Researcher: The target is a bacterial four helix bundle protein.

Target sequence: MKHRTKQFALRVIRLVESLPKRQTADVLGKQLLRSGTSVGANYRAACRAKSTADFVYKMGIVEEETDESLYWMELLVEAGIMESKKLESLIKEANELLAITVASIKTAKITK

Starting minibinder: SSPFSQATYTELLGFIRRGIRKTRRIIAATEAAPDPNSPPNQARLNQLRQRLRRLQSVERLLEARQ

This is the structural model for those sequences.
């Protein structure tokens, strides 16, 4: 997960750098850059959690930032700024990270 | 080109405003839940309120340009 969330952040950075030079792309790109890089930052914080409750709280932030990243990518496609084909693999990775995050929260609650 | 398109700003504003309305509805539902002050619900509300602020910031930027 640390490696995957770091790679996700790097892929988001590359995506944002590739956006067309439009004001709408700039606005959405800044939001996506923030949310996409926050996923890995908050996952690292969750790995240093001092309790199960702290871990669940921090993983909740990872979940939200991953979902928000999906939201900004959906808008890039729906607004006609990016082709869905070009975002398909990154959207797939974000959905997988979201599923892993949800499962990690569930497992943490079961084990204590 | 500039203004890259007034239609594009209008369309994007529509998407943002729908997102704002949806986020407000989810906040209201979470606040009305039987246990709104539980740690999970407080964390959820914090994240939803931050998302709302970011959506509103985007709305203001788009309005200021058009």
């Amino acid at each position: 997960m640390k490696h995957r969330t770091k790679q996700f952040a790097l892929r988001v950075i590359r995506l944002v750098e590739s956006l067309p030079k439009r004001q709408t792309a700039d606005v959405l790109g800044k939001q996506l850059l923030r949310s996409g890089t926050s996923v890995g930052a908050n996952y690292r914080a969750a790995c240093r959690a001092k309790s199960t409750a702290d871990f669940v709280y921090k993983m909740g932030i990872v979940e939200e930032e991953t979902d928000e990243s999906l939201y900004w990518m959906e808008l890039l496609v729906e607004a006609g700024i990016m082709e869905s084909k070009k975002l398909e693999s990154l959207i797939k990775e974000a959905n997988e990270l979201l599923a892993i995050t949800v499962a990690s929260i569930k497992t943490a609650k079961i084990t204590k | 080109s500039s203004p890259f398109s007034q239609a594009t700003y209008t369309e994007l504003l529509g998407f943002i405003r729908r997102g704002i309305r949806k986020t407000r509805r989810i906040i209201a539902a979470t606040e009305a839940a039987p246990d709104p002050n539980s740690p999970p619900n407080q964390a959820r509300l914090n994240q939803l309120r931050q998302r709302l602020r970011r959506l509103q910031s985007v709305e203001r930027l788009l309005e200021a340009r058009q």

All structures and binding outcomes here are computed, not measured. How does the binder mutation V58R fare?

Modeller: It comes out far behind the start in the prediction. Val58, on the binder's second helix, rests against target Val27 and Gln31. A long, charged arginine probably fits poorly there, though the candidate cannot be placed reliably.

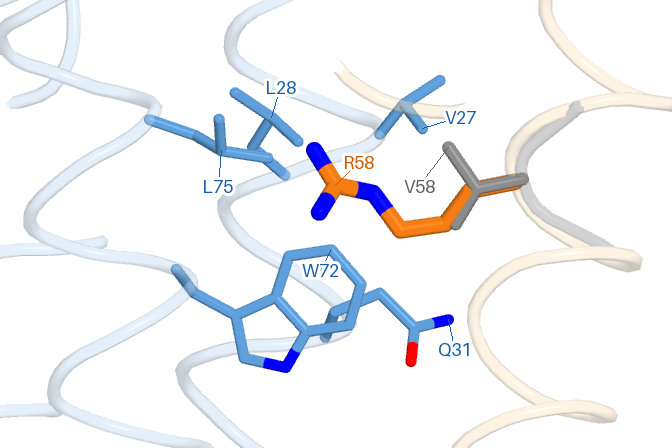
V58R overlaid on the earlier pose, with the old side chain gray, the new one orange, and target residues including Val27 and Gln31 blue. Dashes in these pictures mark polar contacts in a single prediction; some don't hold up in repeat predictions, and the text doesn't count them.

Researcher: What about E11T+R51K?

Modeller: It is a far poorer predicted binder than the start. Binder Glu11 only grazes target Glu78, whereas binder Arg51 forms salt bridges with target Glu64 and Asp67. Lysine may not span both acids, but the new contacts are uncertain and either mutation could be responsible.

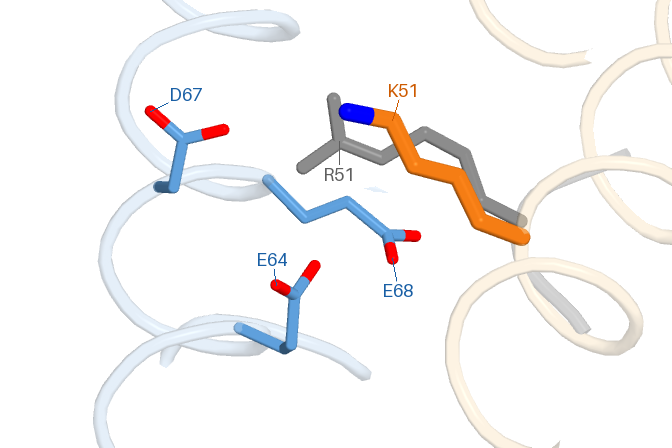
R51K beside target Glu64, Asp67 and Glu68.

Researcher: And F15Y+R51H?

Modeller: That also falls far behind in the prediction, with no dependable pose. Tyrosine adds a hydroxyl where binder Phe15 meets target Leu75 and Glu78, while histidine is shorter than arginine and mostly uncharged. Either could disturb the fit.

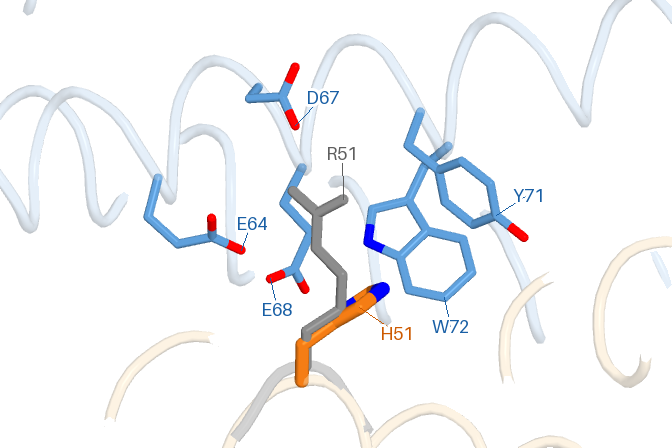
R51H overlaid on the earlier pose, near target Glu64, Asp67 and Glu68.

Researcher: What does S5E+E11K do?

Modeller: It comes out ahead in the prediction and becomes the running best. On the binder's first helix, neither serine nor glutamate at position 5 holds a lasting contact, and Lys11 just brushes target Glu78 and Ala79. A positive charge near that glutamate may help, but neither mutation appears alone.

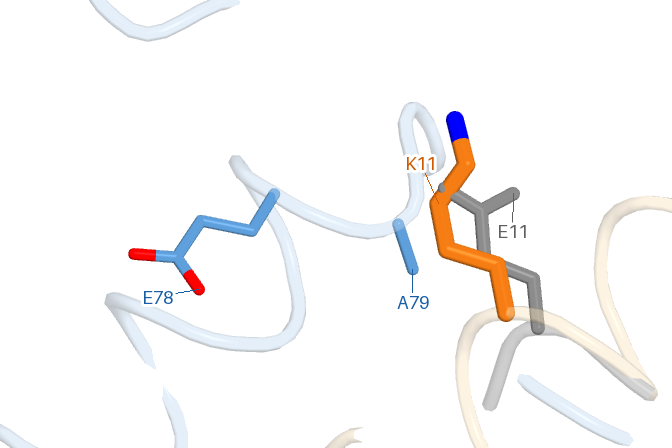
E11K beside target Glu78 and Ala79.

Researcher: What happens on adding L48K?

Modeller: It gives a better predicted binder and is kept. Leu48 on the binder's second helix has no consistent partner, whereas lysine forms a salt bridge with target Glu64, plausibly complementing this acidic patch. The backbone of binder Phe15 also gains a hydrogen bond to target Tyr71.

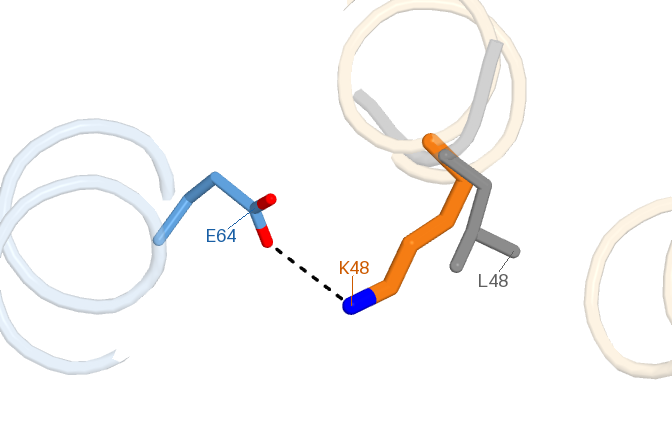
L48K with target Glu64.

Researcher: How about Y9F+K48N?

Modeller: The prediction puts it far behind the running best. Binder Phe9 still touches target Gln23 and Thr24 but lacks tyrosine's hydrogen bond to Gln23. Binder Asn48 gives up the salt bridge to target Glu64. Both losses may contribute.

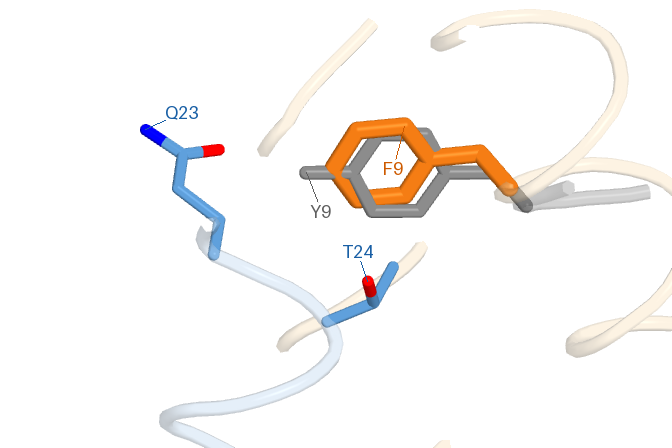
Y9F beside target Gln23 and Thr24.

Researcher: And L61Q?

Modeller: This candidate comes out ahead in the prediction and is carried forward. Like leucine, binder Gln61 lies against target Val27, and its backbone now hydrogen-bonds to target Gln23. A polar residue may suit this spot near the helix end.

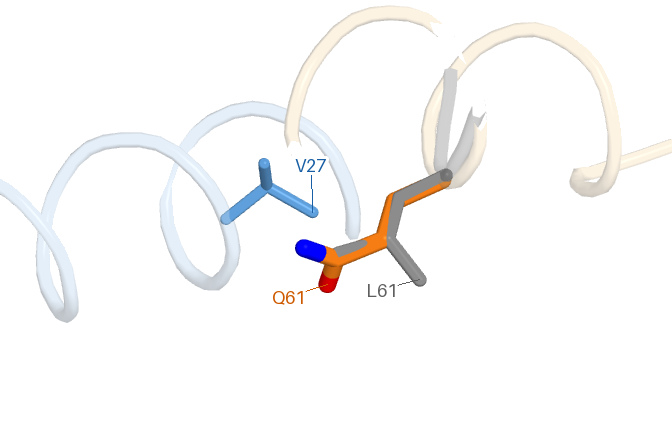
L61Q with target Val27.

Researcher: What comes of R54Y+L62I?

Modeller: A much poorer predicted binder, whose placement is unresolved. Binder Arg54 pairs with target Glu68 despite the nearby positive charge of target Arg34, and tyrosine cannot keep that salt bridge. Isoleucine also changes the branching where binder Leu62 meets target Val27, so the cause is ambiguous.

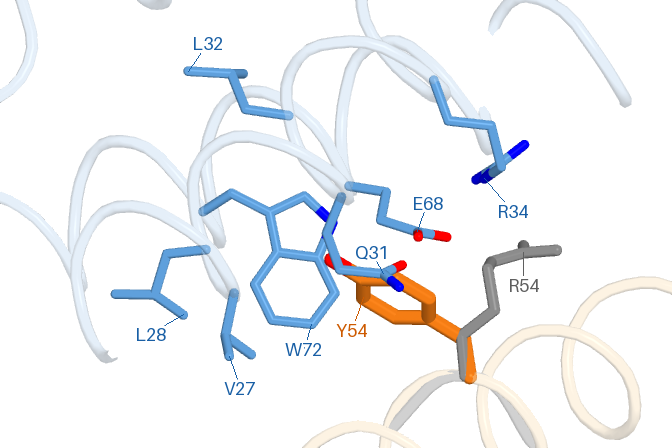
R54Y overlaid on the earlier pose, near target Gln31, Arg34 and Glu68.

Researcher: How does V58Y compare?

Modeller: It lands far behind in the prediction. In the running best, binder Val58 nestles among target Val27, Gln31 and Trp72. An aromatic ring is probably too large for that space, although there is no trustworthy pose to confirm it.

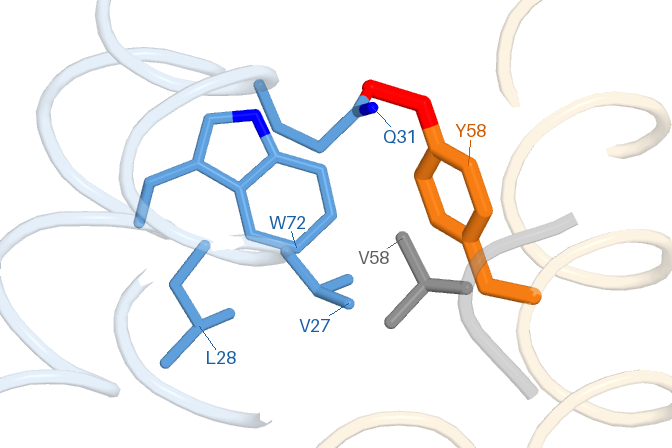
V58Y among target Val27, Leu28, Gln31 and Trp72.

Researcher: And V58N+R65E?

Modeller: This is a far poorer predicted binder too, with uncertain geometry. Asparagine brings a polar amide into valine's largely nonpolar niche, and glutamate reverses the charge where binder Arg65 touches target Gln23. Their effects cannot be separated.

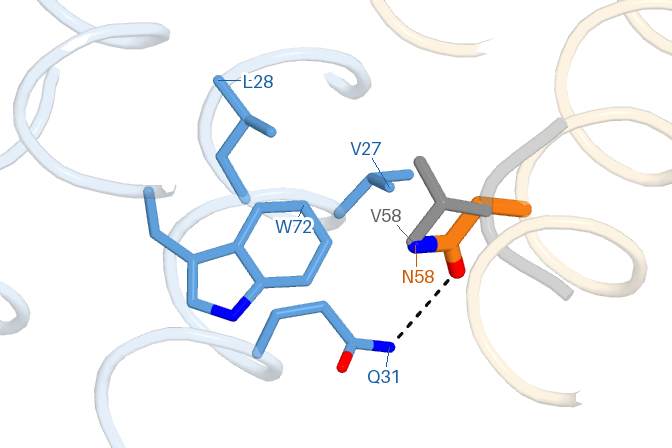
V58N among target Val27, Leu28, Gln31 and Trp72.

Researcher: What about I16F+R54E?

Modeller: It comes out far behind in the prediction and has no convincing placement. Phenylalanine adds bulk where binder Ile16 meets target Leu75, while binder Glu54 would face target Glu68 with a like charge in place of a salt bridge. Crowding and repulsion are both plausible.

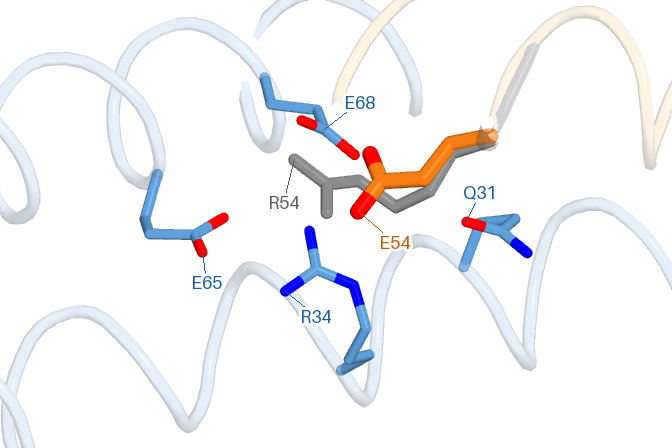
R54E overlaid on the earlier pose, near target Arg34, Glu65 and Glu68.

Researcher: What does R65L do?

Modeller: It comes out about level in the prediction and is not kept. Leucine touches target Gln23 as arginine does, although binder Tyr9 loses its hydrogen bond to that residue. The positive charge seems dispensable here.

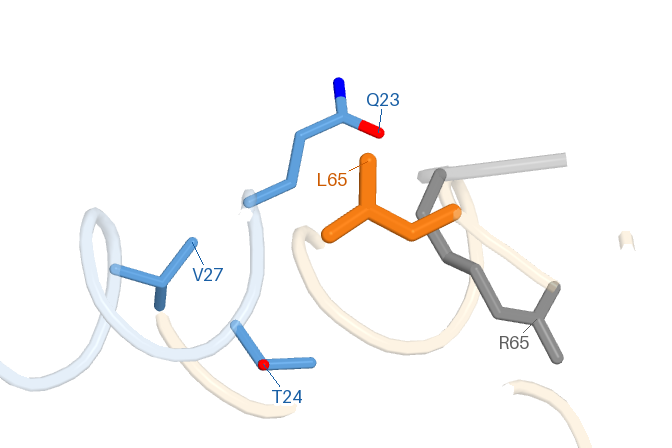
R65L near target Gln23, Thr24 and Val27.

Researcher: And L55M?

Modeller: Predicted binding is about the same, so leucine stays. Binder Leu55 lies against target Tyr71 and Trp72, while methionine keeps only the Tyr71 contact. Another hydrophobic side chain of similar size appears tolerable.

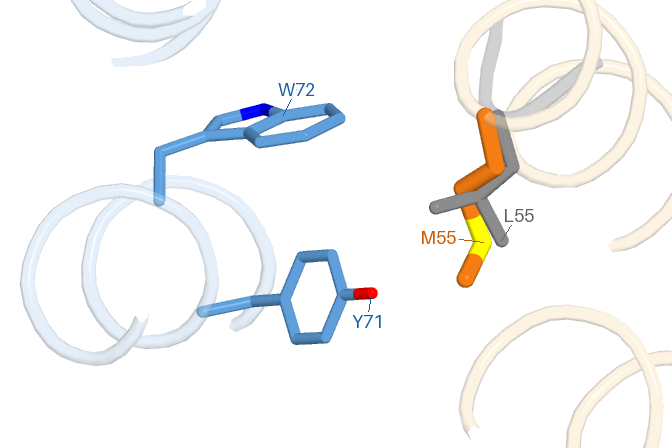
L55M beside target Tyr71 and Trp72.

Researcher: How does R51L fare?

Modeller: It is a poorer predicted binder. In the running best, binder Arg51 forms salt bridges with target Glu64, Asp67 and Glu68 and hydrogen-bonds to the Glu64 backbone. Leucine merely rests on Glu68, so the lost polar interactions probably explain the drop.

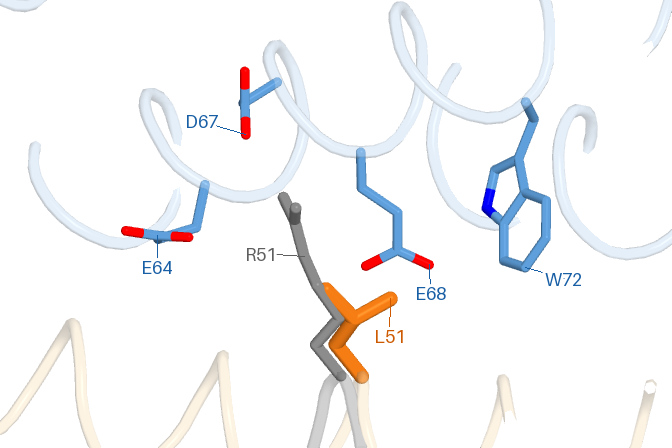
R51L near target Glu64, Asp67, Glu68 and Trp72.

Researcher: What about G19F+R51K?

Modeller: The pair falls far behind in the prediction. Binder Gly19 hardly reaches target Tyr71, whereas phenylalanine presses against target Glu68, Tyr71 and Trp72, and binder Leu55 loses its Tyr71 contact. Binder Lys51 retains only the Glu68 salt bridge. Crowding and reduced charge pairing could both matter.

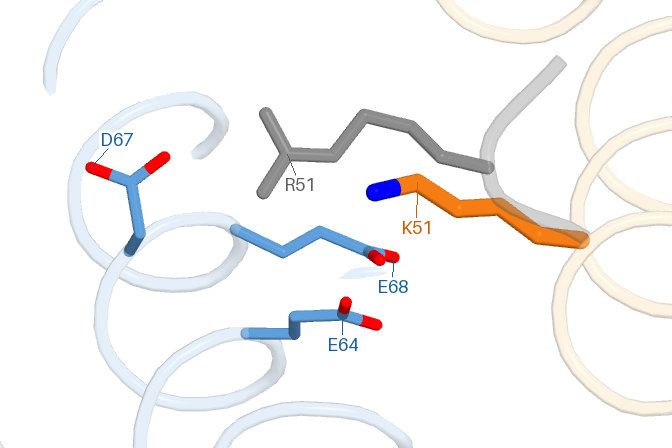
R51K with target Glu64, Asp67 and Glu68.

Researcher: And Y9A?

Modeller: It is a better predicted binder and becomes the running best. Alanine gives up tyrosine's hydrogen bond to target Gln23 and only skims target Thr24. However, binder Glu5 gains a salt bridge with target Arg22 and a hydrogen bond to the Gln23 backbone, while binder Phe4 settles against Arg22. Removing the ring may let this end of the helix sit closer.

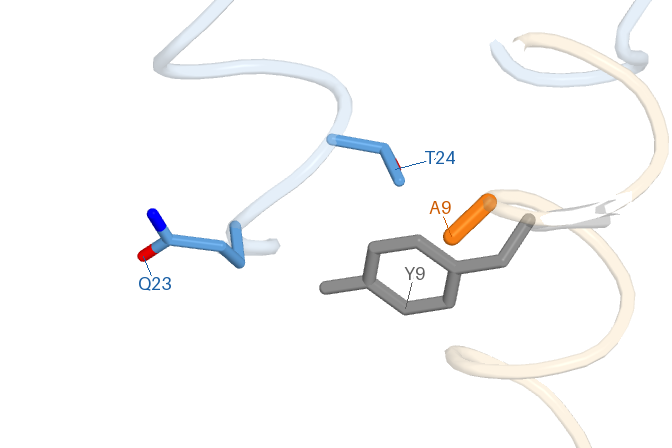
Y9A beside target Gln23 and Thr24.

Researcher: What happens with E5H?

Modeller: It comes out behind in the prediction. Binder Glu5 pairs with target Arg22 and hydrogen-bonds to the target's Gln23 and Thr24 backbone and Thr24 side chain. Histidine only leans on Arg22, suggesting that the carboxylate is what suits this site.

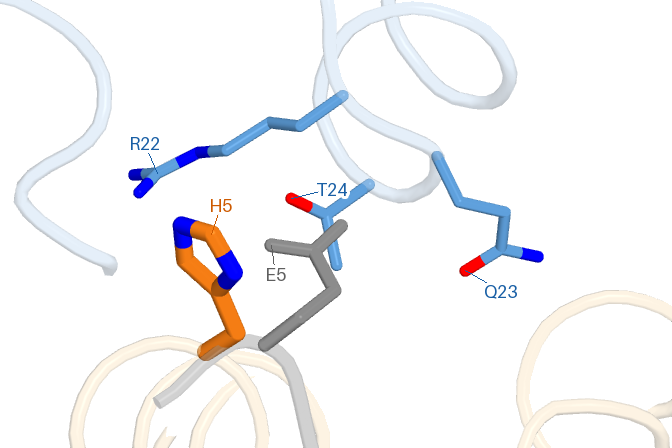
E5H near target Arg22, Gln23 and Thr24.

Researcher: How about R51Y?

Modeller: That makes a poorer predicted binder. Tyrosine touches target Glu68 but loses arginine's salt bridges to target Glu64, Asp67 and Glu68. As with leucine, packing apparently cannot replace charge pairing.

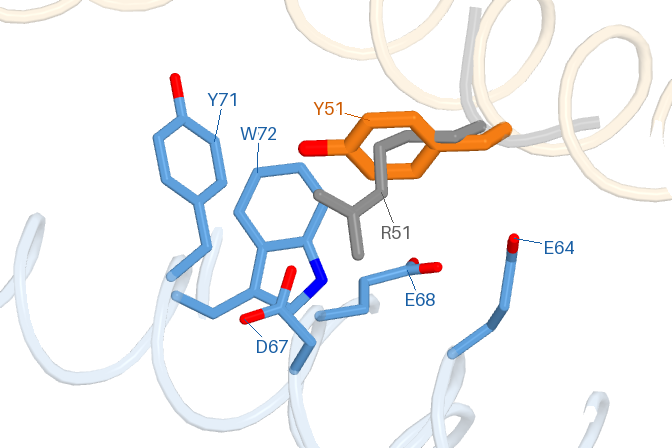
R51Y near target Glu64, Asp67, Glu68 and Tyr71.

Researcher: And G19M?

Modeller: It falls behind the running best in the prediction. Methionine makes fuller contact with target Tyr71 than glycine does, but binder Glu5 loses its hydrogen bond to the target's Gln23 backbone, and binder Lys11 leaves target Ala79. The added bulk may shift the binder's first helix.

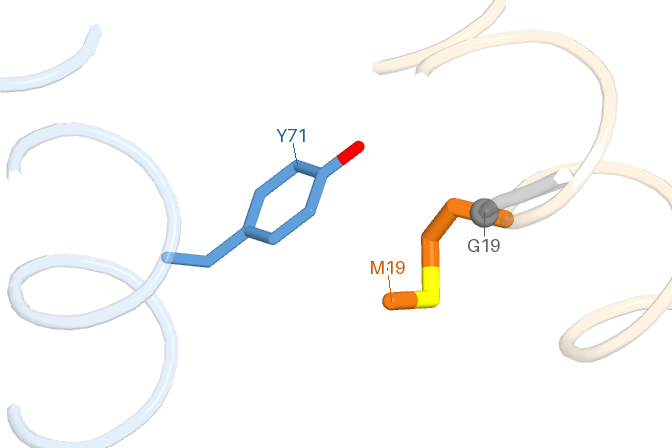
G19M with target Tyr71.

Researcher: Which candidate is best overall?

Modeller: The one carrying S5E+Y9A+E11K+L48K+L61Q, which comes out far ahead of the start in the prediction and has a confidently modelled interface.

Its sequence: SSPFEQATATKLLGFIRRGIRKTRRIIAATEAAPDPNSPPNQARLNQKRQRLRRLQSVERQLEARQ

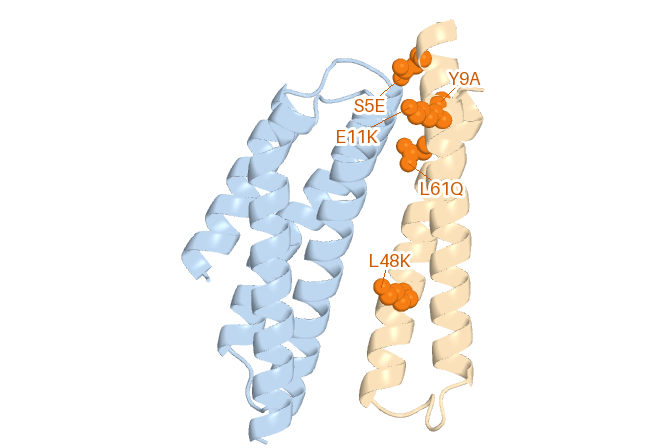
The final complex, with the target pale blue, the binder pale orange and side chains that differ from the start as orange spheres.

Researcher: What does this target want from a binder?

Modeller: The predictions favor positive side chains facing target Glu64, Asp67 and Glu68, supplied by binder Lys48, Arg51 and Arg54, although Arg54 is never changed alone. They also favor a hydrophobic middle, where binder Leu12, Phe15, Ile16, Leu55 and a compact Val58 cover target Val27, Leu28, Tyr71, Trp72 and Leu75. Near target Arg22 to Thr24, they prefer binder Glu5 alongside a small Ala9. Binder Gln61 suits the edge by target Val27, and binder Lys11 may suit the one by target Glu78.

On the binder, methionine at 55 and leucine at 65 appear tolerated. The predictions argue against large side chains at 58, uncharged ones at 51, added bulk at 19, and giving up the carboxylate at 5 once it engages the target.